# Mutating a minibinder against an IrrE N-terminal-like domain

A phenylalanine projected from a helix of the target, an IrrE N-terminal-like domain-containing protein from Micromonosporaceae. Around it lay acidic side chains, histidines and a loop bearing leucine, valine and tyrosine. A 65-residue minibinder addressed this site with two helices. All structures were modeled, so every effect on binding is a prediction rather than a measurement.

Target sequence: MVRLPNTAGVSRSLRTDPRPRQALRRATPLERVRIHVHAPRPGFAHPASGRDVRAVLDAVGASAWYGLRVVELRQTEDFDPRSLVYGRTRAPGEIFLYEQREHEAAALRDFMRFDVLLHELGHHVLQHRVRKVGSVQRTSDHERFAEAFADRWKPAVQAALDPPACQEPD

Starting binder sequence: MKTIEELLEEIEYLYEIHKKYAKIRIEKLKNAKTKKERRKYSKRIRMGKKFLKFLAEQYRKLSKQ

The two are predicted to dock like this:
Amino acid sequence: MVRLPNTAGVSRSLRTDPRPRQALRRATPLERVRIHVHAPRPGFAHPASGRDVRAVLDAVGASAWYGLRVVELRQTEDFDPRSLVYGRTRAPGEIFLYEQREHEAAALRDFMRFDVLLHELGHHVLQHRVRKVGSVQRTSDHERFAEAFADRWKPAVQAALDPPACQEPD
Amino acid sequence: MKTIEELLEEIEYLYEIHKKYAKIRIEKLKNAKTKKERRKYSKRIRMGKKFLKFLAEQYRKLSKQ
């Protein structure tokens, strides 16, 4: 069982972490996470928007996105729709969410917001936390951690972003 | 503006297509020649299965209101 993010490997206060001196020292660290939206190829669309990504990051809190540099909404490198990937995490601090076929994008929005992005954040948290140990990580341990991370956070993030009593008309 | 029936039909369509993708990925995993390829297809199979579960849950929710 993978420990939750607010326990082992996470400081009680991120203010103990050194920060580079910047004119933005008073800005929240979340404002420093870049979100780049690349135009999708014809016939493709991004299921989640940049605003969706920002909202999810805001909801999970600094312990999850500390050290994150950028989330990119990217074109896929695979042209075969049967081999499309949803997301990827690359150290240090990069998360990619990939375009999907346009007719599937609407059905994938919540999956991308609440399953894929949280899963990739789990990869980021694990990679960032264990950097000081220089550990040898098994792929299965990484995936188990990322799944547990996403399962842990999904209810809270969903509640924050999609309140149960929706009063808005379509 | 989509009706509940239209949404259910879309979910059924996507579910069947992604089941076919899963079968193709499993075959590619069986034929993979490098450890890197095996990790790639294993990850795609796992995430695809998660999406199938998501679609099944959406179907059940819409069917019950």

All mutations were in the binder. Each mutant was built on and compared with the reference, the best design up to that point.

## 1. R25H

When R25H was introduced into the starting design, predicted binding improved greatly. In helix 1, R25 had hydrogen-bonded to the backbone of target R82, whereas H25 rested against target S83 and L84. Binder Y21 and R44 also reached L84, although binder M47 lost target F111. A compact ring appeared to suit this loop better than a long, flexible cation. R25H was carried forward.

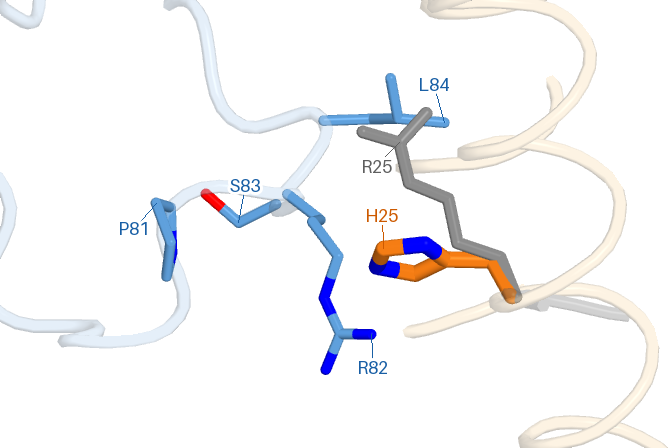
R25H near target R82, S83 and L84, with the old side chain gray, the new one orange and target residues blue. In every panel, a dashed line is a polar contact in that particular model; the text goes by what most predictions agree on, which may be fewer bonds.

## 2. R39H

With R39H, predicted binding stayed about level. The helix 2 arginine had only grazed target T139, and histidine sat more firmly against it. This contact apparently mattered little, and the reference was unchanged.

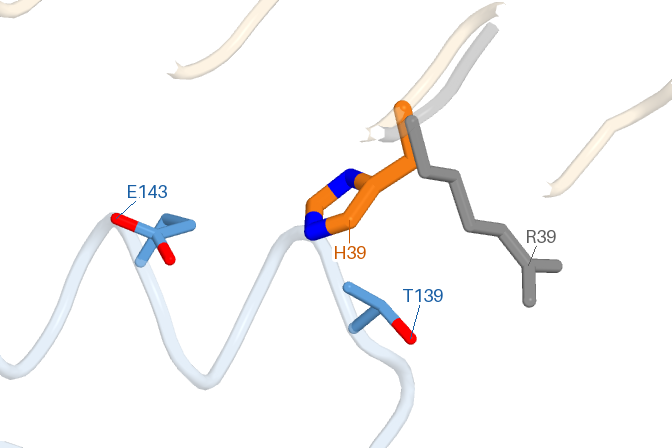
R39H near target T139 and E143.

## 3. L14Y

The computed effect of L14Y on binding was a large reduction. Like the leucine in helix 1, tyrosine lay against target E104, and it added a hydrogen bond to the backbone of target H103. Further contacts appeared elsewhere, including a salt bridge from binder E57 to target K154. These gains did not explain the decline, though the ring may have been too bulky here. L14 was retained.

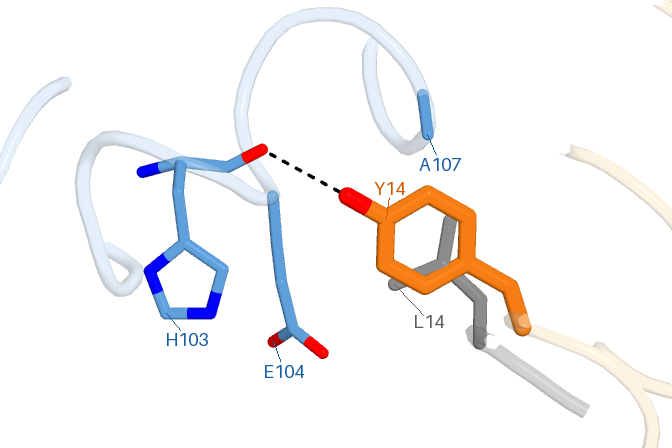
L14Y near target H103, E104 and A107.

## 4. M1L and F54W

M1L with F54W was predicted to be very harmful to binding. Neither residue at the binder's N-terminus made a lasting target contact. In helix 2, F54 had lain against target D110 and F111, while W54 kept only D110. Tryptophan was therefore the likelier cause, although it was not tested alone. Both mutations were discarded.

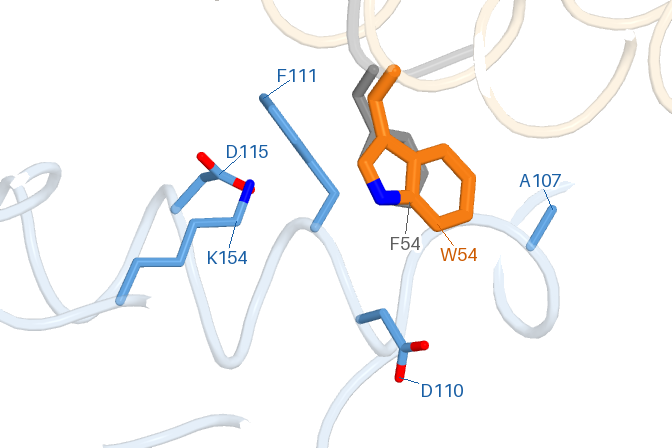
F54W near target D110 and F111.

## 5. Y21F and R39K

Y21F with R39K was probably a neutral change for modeled binding. In helix 1, F21 preserved the tyrosine's contacts with target R82 and L84, suggesting that the ring mattered more than the hydroxyl in this reference. K39 settled against target T139, as histidine had, again without evident benefit. Neither mutation was adopted.

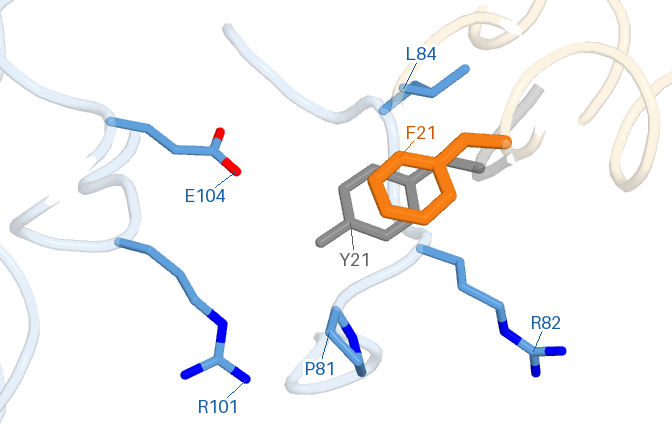
Y21F near target R82 and L84.

## 6. R44K and K50F

Relative to the reference, R44K with K50F made the predicted interaction much weaker. In helix 2, R44 had formed a salt bridge with target D78 and touched target L84 and V85, while K50 had lain along target F111. The mutant could not be placed reliably, leaving its contacts unknown. Lysine lacks arginine's broad guanidinium group, and phenylalanine removed a charge near an acidic surface, so either could have been responsible. The reference stood.

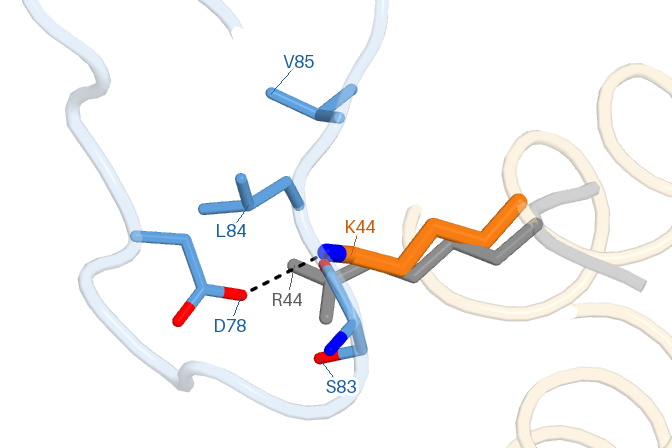
R44K near target D78, L84 and V85.

## 7. Y21W and A22G

When Y21W and A22G were introduced, predicted binding declined. W21 still met target R82 and L84, and G22, like alanine, only brushed L84, so the contacts offered no explanation. Glycine may have destabilized helix 1, or the larger ring may have fitted less well. Neither was kept.

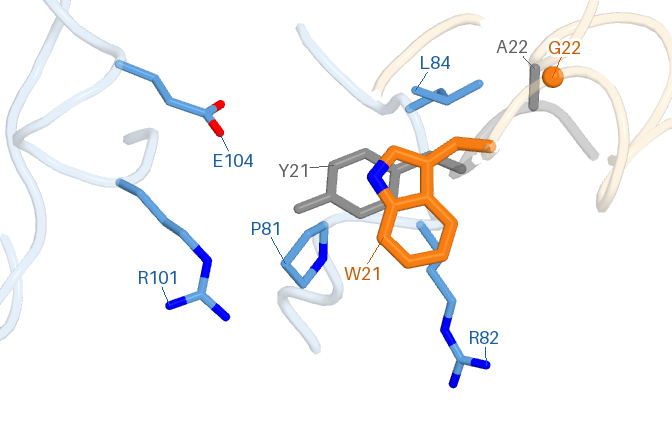
Y21W and A22G near target R82 and L84.

## 8. Y21V and F51Y

With Y21V and F51Y, expected binding fell sharply. Y21 had covered target R82 and L84, and F51, in helix 2, had rested on target L108 and F111. No dependable binding arrangement emerged for the mutant. Valine may have been too short for the loop, or the added hydroxyl ill suited to a nonpolar patch. Both were dropped.

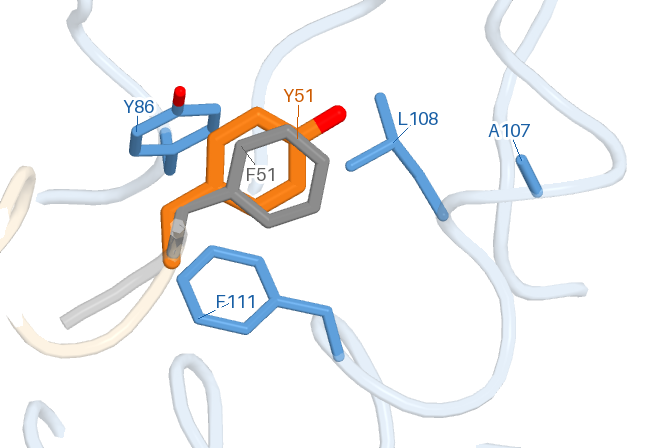
F51Y near target L108 and F111.

## 9. I17F and K43Y

The effect of I17F and K43Y on predicted binding was a large reduction. I17, in helix 1, had made no persistent target contact, and K43, in helix 2, had only skimmed target E143. The mutant's placement was uncertain, and such slight original contacts did not account for the result. Crowding by either new ring was possible. The reference was retained.

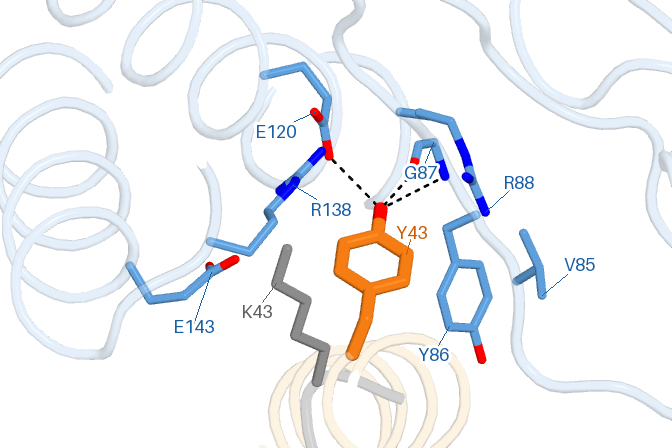
K43Y near target Y86, R138 and E143.

## 10. K28M and M47T

For modeled binding, K28M with M47T was strongly detrimental. In helix 1, M28 gave up the lysine's salt bridge to target D80 and scarcely reached target R82. In helix 2, M47 had contacted target Y86 and H119, whereas the shorter T47 met L84 and Y86. The binder shifted, losing the hydrogen bond from its H18 to target E104 and the salt bridge from its R44 to target D78. Lost charge or lost reach could have unseated it, and neither mutation was kept.

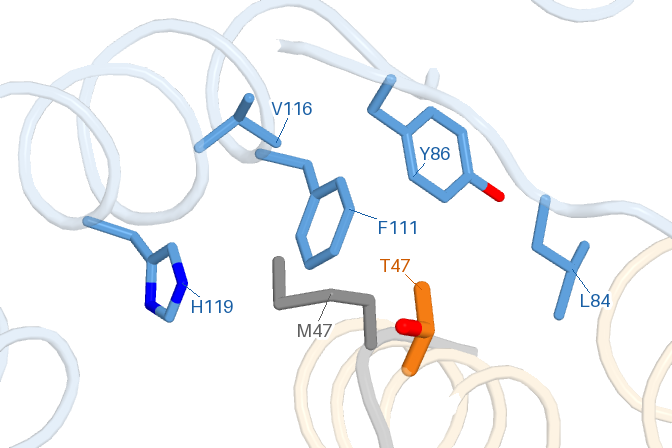
M47T near target L84, Y86 and H119.

## 11. A22I and F54W

A22I with F54W gave what was predicted to be a much poorer binder. I22 remained marginal to target L84. W54 kept target D110 and F111 and added A107, while binder M47 lost target H119. Both tryptophan mutants thus fared badly, which cast suspicion on its bulk, but lost F111 contact could not explain both. The reference was unchanged.

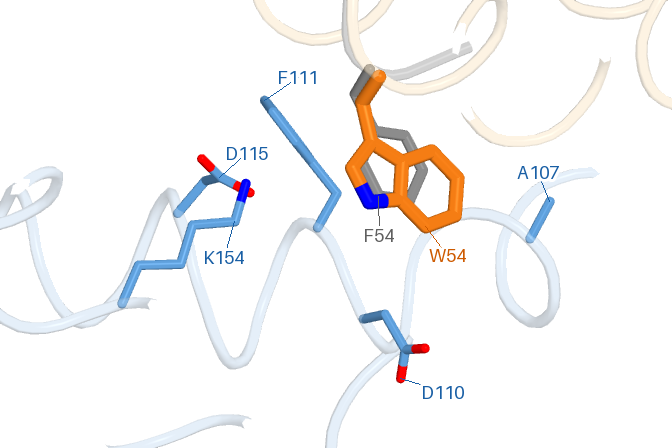
F54W near target A107, D110 and F111.

## 12. L14I and M47W

Relative to the reference, L14I with M47W made the predicted interaction stronger. Where leucine had pressed against target E104, I14 lightly touched H103, E104 and A107. W47 kept the methionine's contacts with target Y86 and H119 and extended to F111 and V116. Binder R44 gained a hydrogen bond to the backbone of target S83, and binder K50 a salt bridge with target E147. The indole plausibly filled this largely aromatic pocket better, though its contribution was not isolated. Both mutations were carried forward.

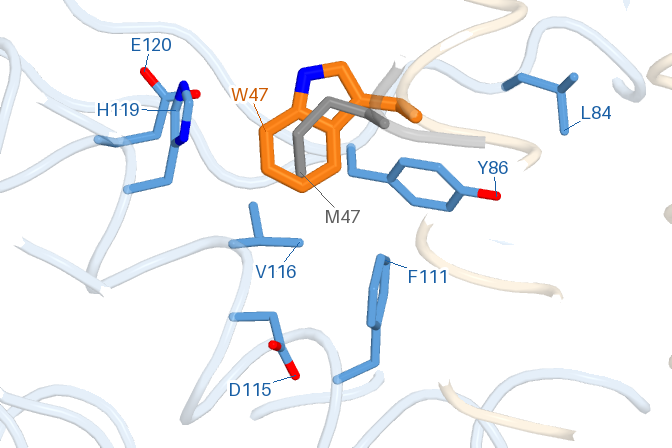
M47W near target Y86, F111, V116 and H119.

## 13. F54H

When F54H was introduced, predicted binding held steady. H54 maintained the contacts with target D110 and F111, while binder I24 slipped away from target R82. A modest ring seemed sufficient here, even a polar one. F54 stayed in the reference.

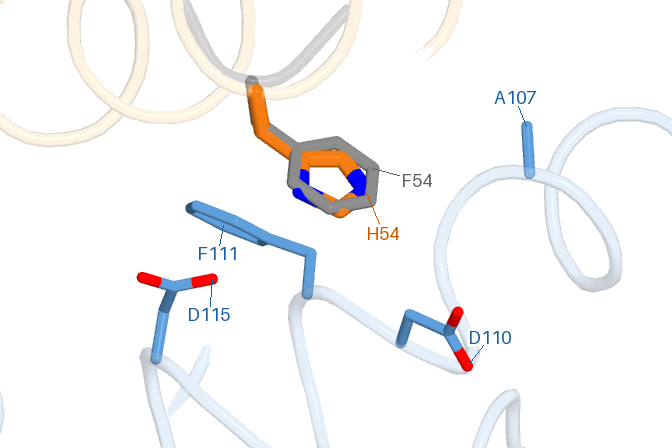
F54H near target D110 and F111.

## 14. I17E and H18N

With I17E and H18N, computed binding went up. I17 had only grazed target H103 and E104. E17 formed a salt bridge with target R101 and both hydrogen-bonded to and rested against H103, despite the like charge of nearby E104. N18 gave up the histidine's hydrogen bond to E104 and made only faint contacts. Binder Y13 gained target H103, and binder I24 lost target R82. The new polar pairing probably outweighed the losses, although the mutations were not separated. Both entered the reference.

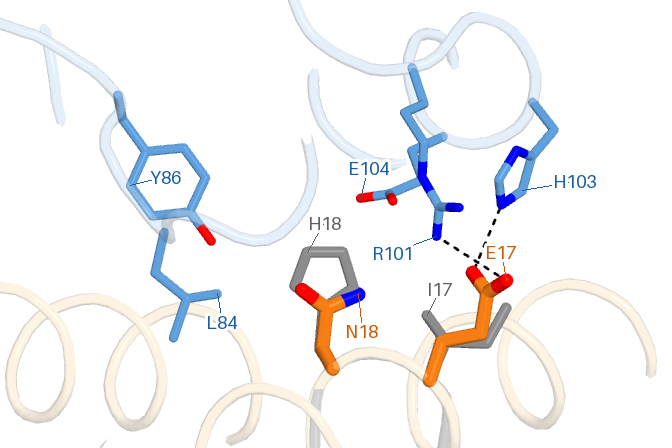
I17E and H18N near target R101, H103 and E104.

## 15. K50R and F51Q

The predicted effect of K50R and F51Q on binding was a steep reduction. R50 kept the salt bridge to target E147 and added others to D115 and D151, but left F111. Q51 still touched target L108 and F111 and hydrogen-bonded to Y86. Binder E17 no longer rested against target H103. The extra polar contacts apparently could not replace nonpolar cover around F111. Neither mutation was adopted.

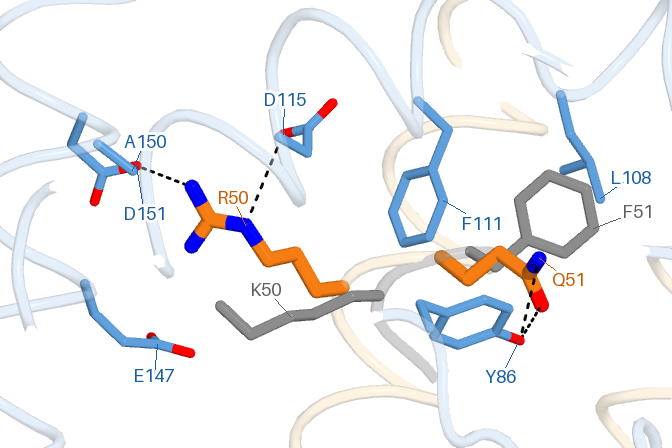
F51Q and K50R near target Y86, F111, D115 and E147.

## 16. H25N

H25N was predicted to be harmful to binding. Asparagine exchanged the histidine's contacts with target S83 and L84 for a hydrogen bond to the R82 backbone, as arginine had made. Neighboring binder residues gained contacts with target P81 and R82, but binder Y21 lost L84 and binder R44 lost V85. Across all three side chains, contact with S83 and L84 seemed more valuable than that hydrogen bond. H25 was retained.

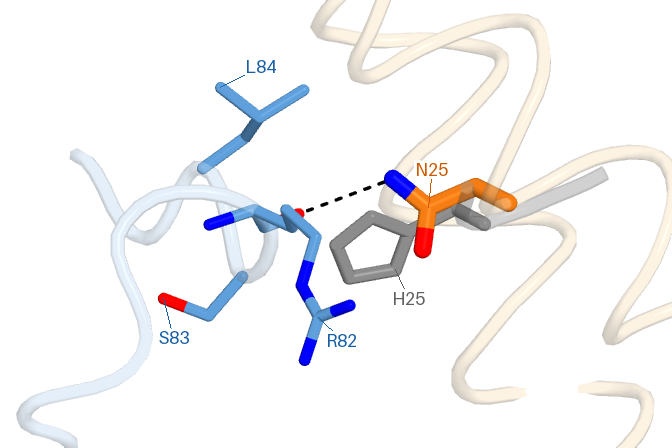
H25N near target R82, S83 and L84.

## The best design and the target's preferences

Mutant 14 was the best overall, carrying L14I, I17E, H18N, R25H and M47W. Its interface was modeled with confidence, and its predicted binding far exceeded that of the starting design.

Final binder sequence: MKTIEELLEEIEYIYEENKKYAKIHIEKLKNAKTKKERRKYSKRIRWGKKFLKFLAEQYRKLSKQ

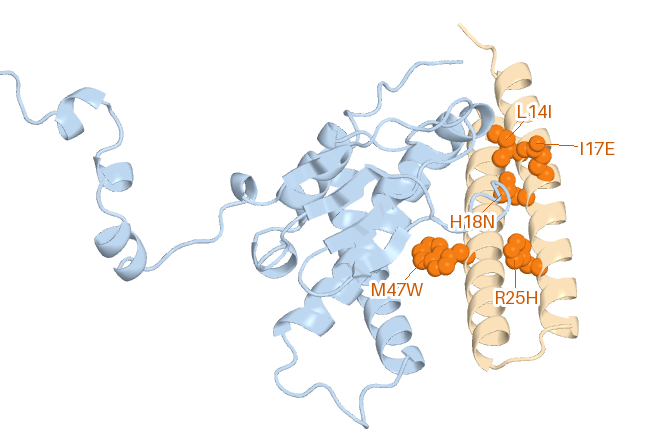
The final complex, with the target pale blue, the binder pale orange and side chains that differ from the start as orange spheres.

The predictions favored an aromatic core around target F111. Binder W47 spanned target Y86, F111, V116 and H119, binder F51 covered L108 and F111, and phenylalanine or histidine served at binder position 54. Along the target's R82–L84 loop, they favored histidine at binder position 25, the only gain traced to a single mutation, and a tyrosine-sized ring at 21.

Complementary charges bordered this core in the preferred model. Binder E17 paired with target R101, and binder R44, R46 and K50 with target D78, E143 and E147, respectively. Binder position 39 appeared tolerant.

The predictions disfavored tyrosine at binder position 14 and arginine or asparagine at 25. Paired mutations argued more tentatively against tryptophan at 54, small residues at 21 or 47, polar groups at 51, and replacing R44 or K50. Added hydrogen bonds and salt bridges were not favored where they came at the expense of close contact with target L84 or F111.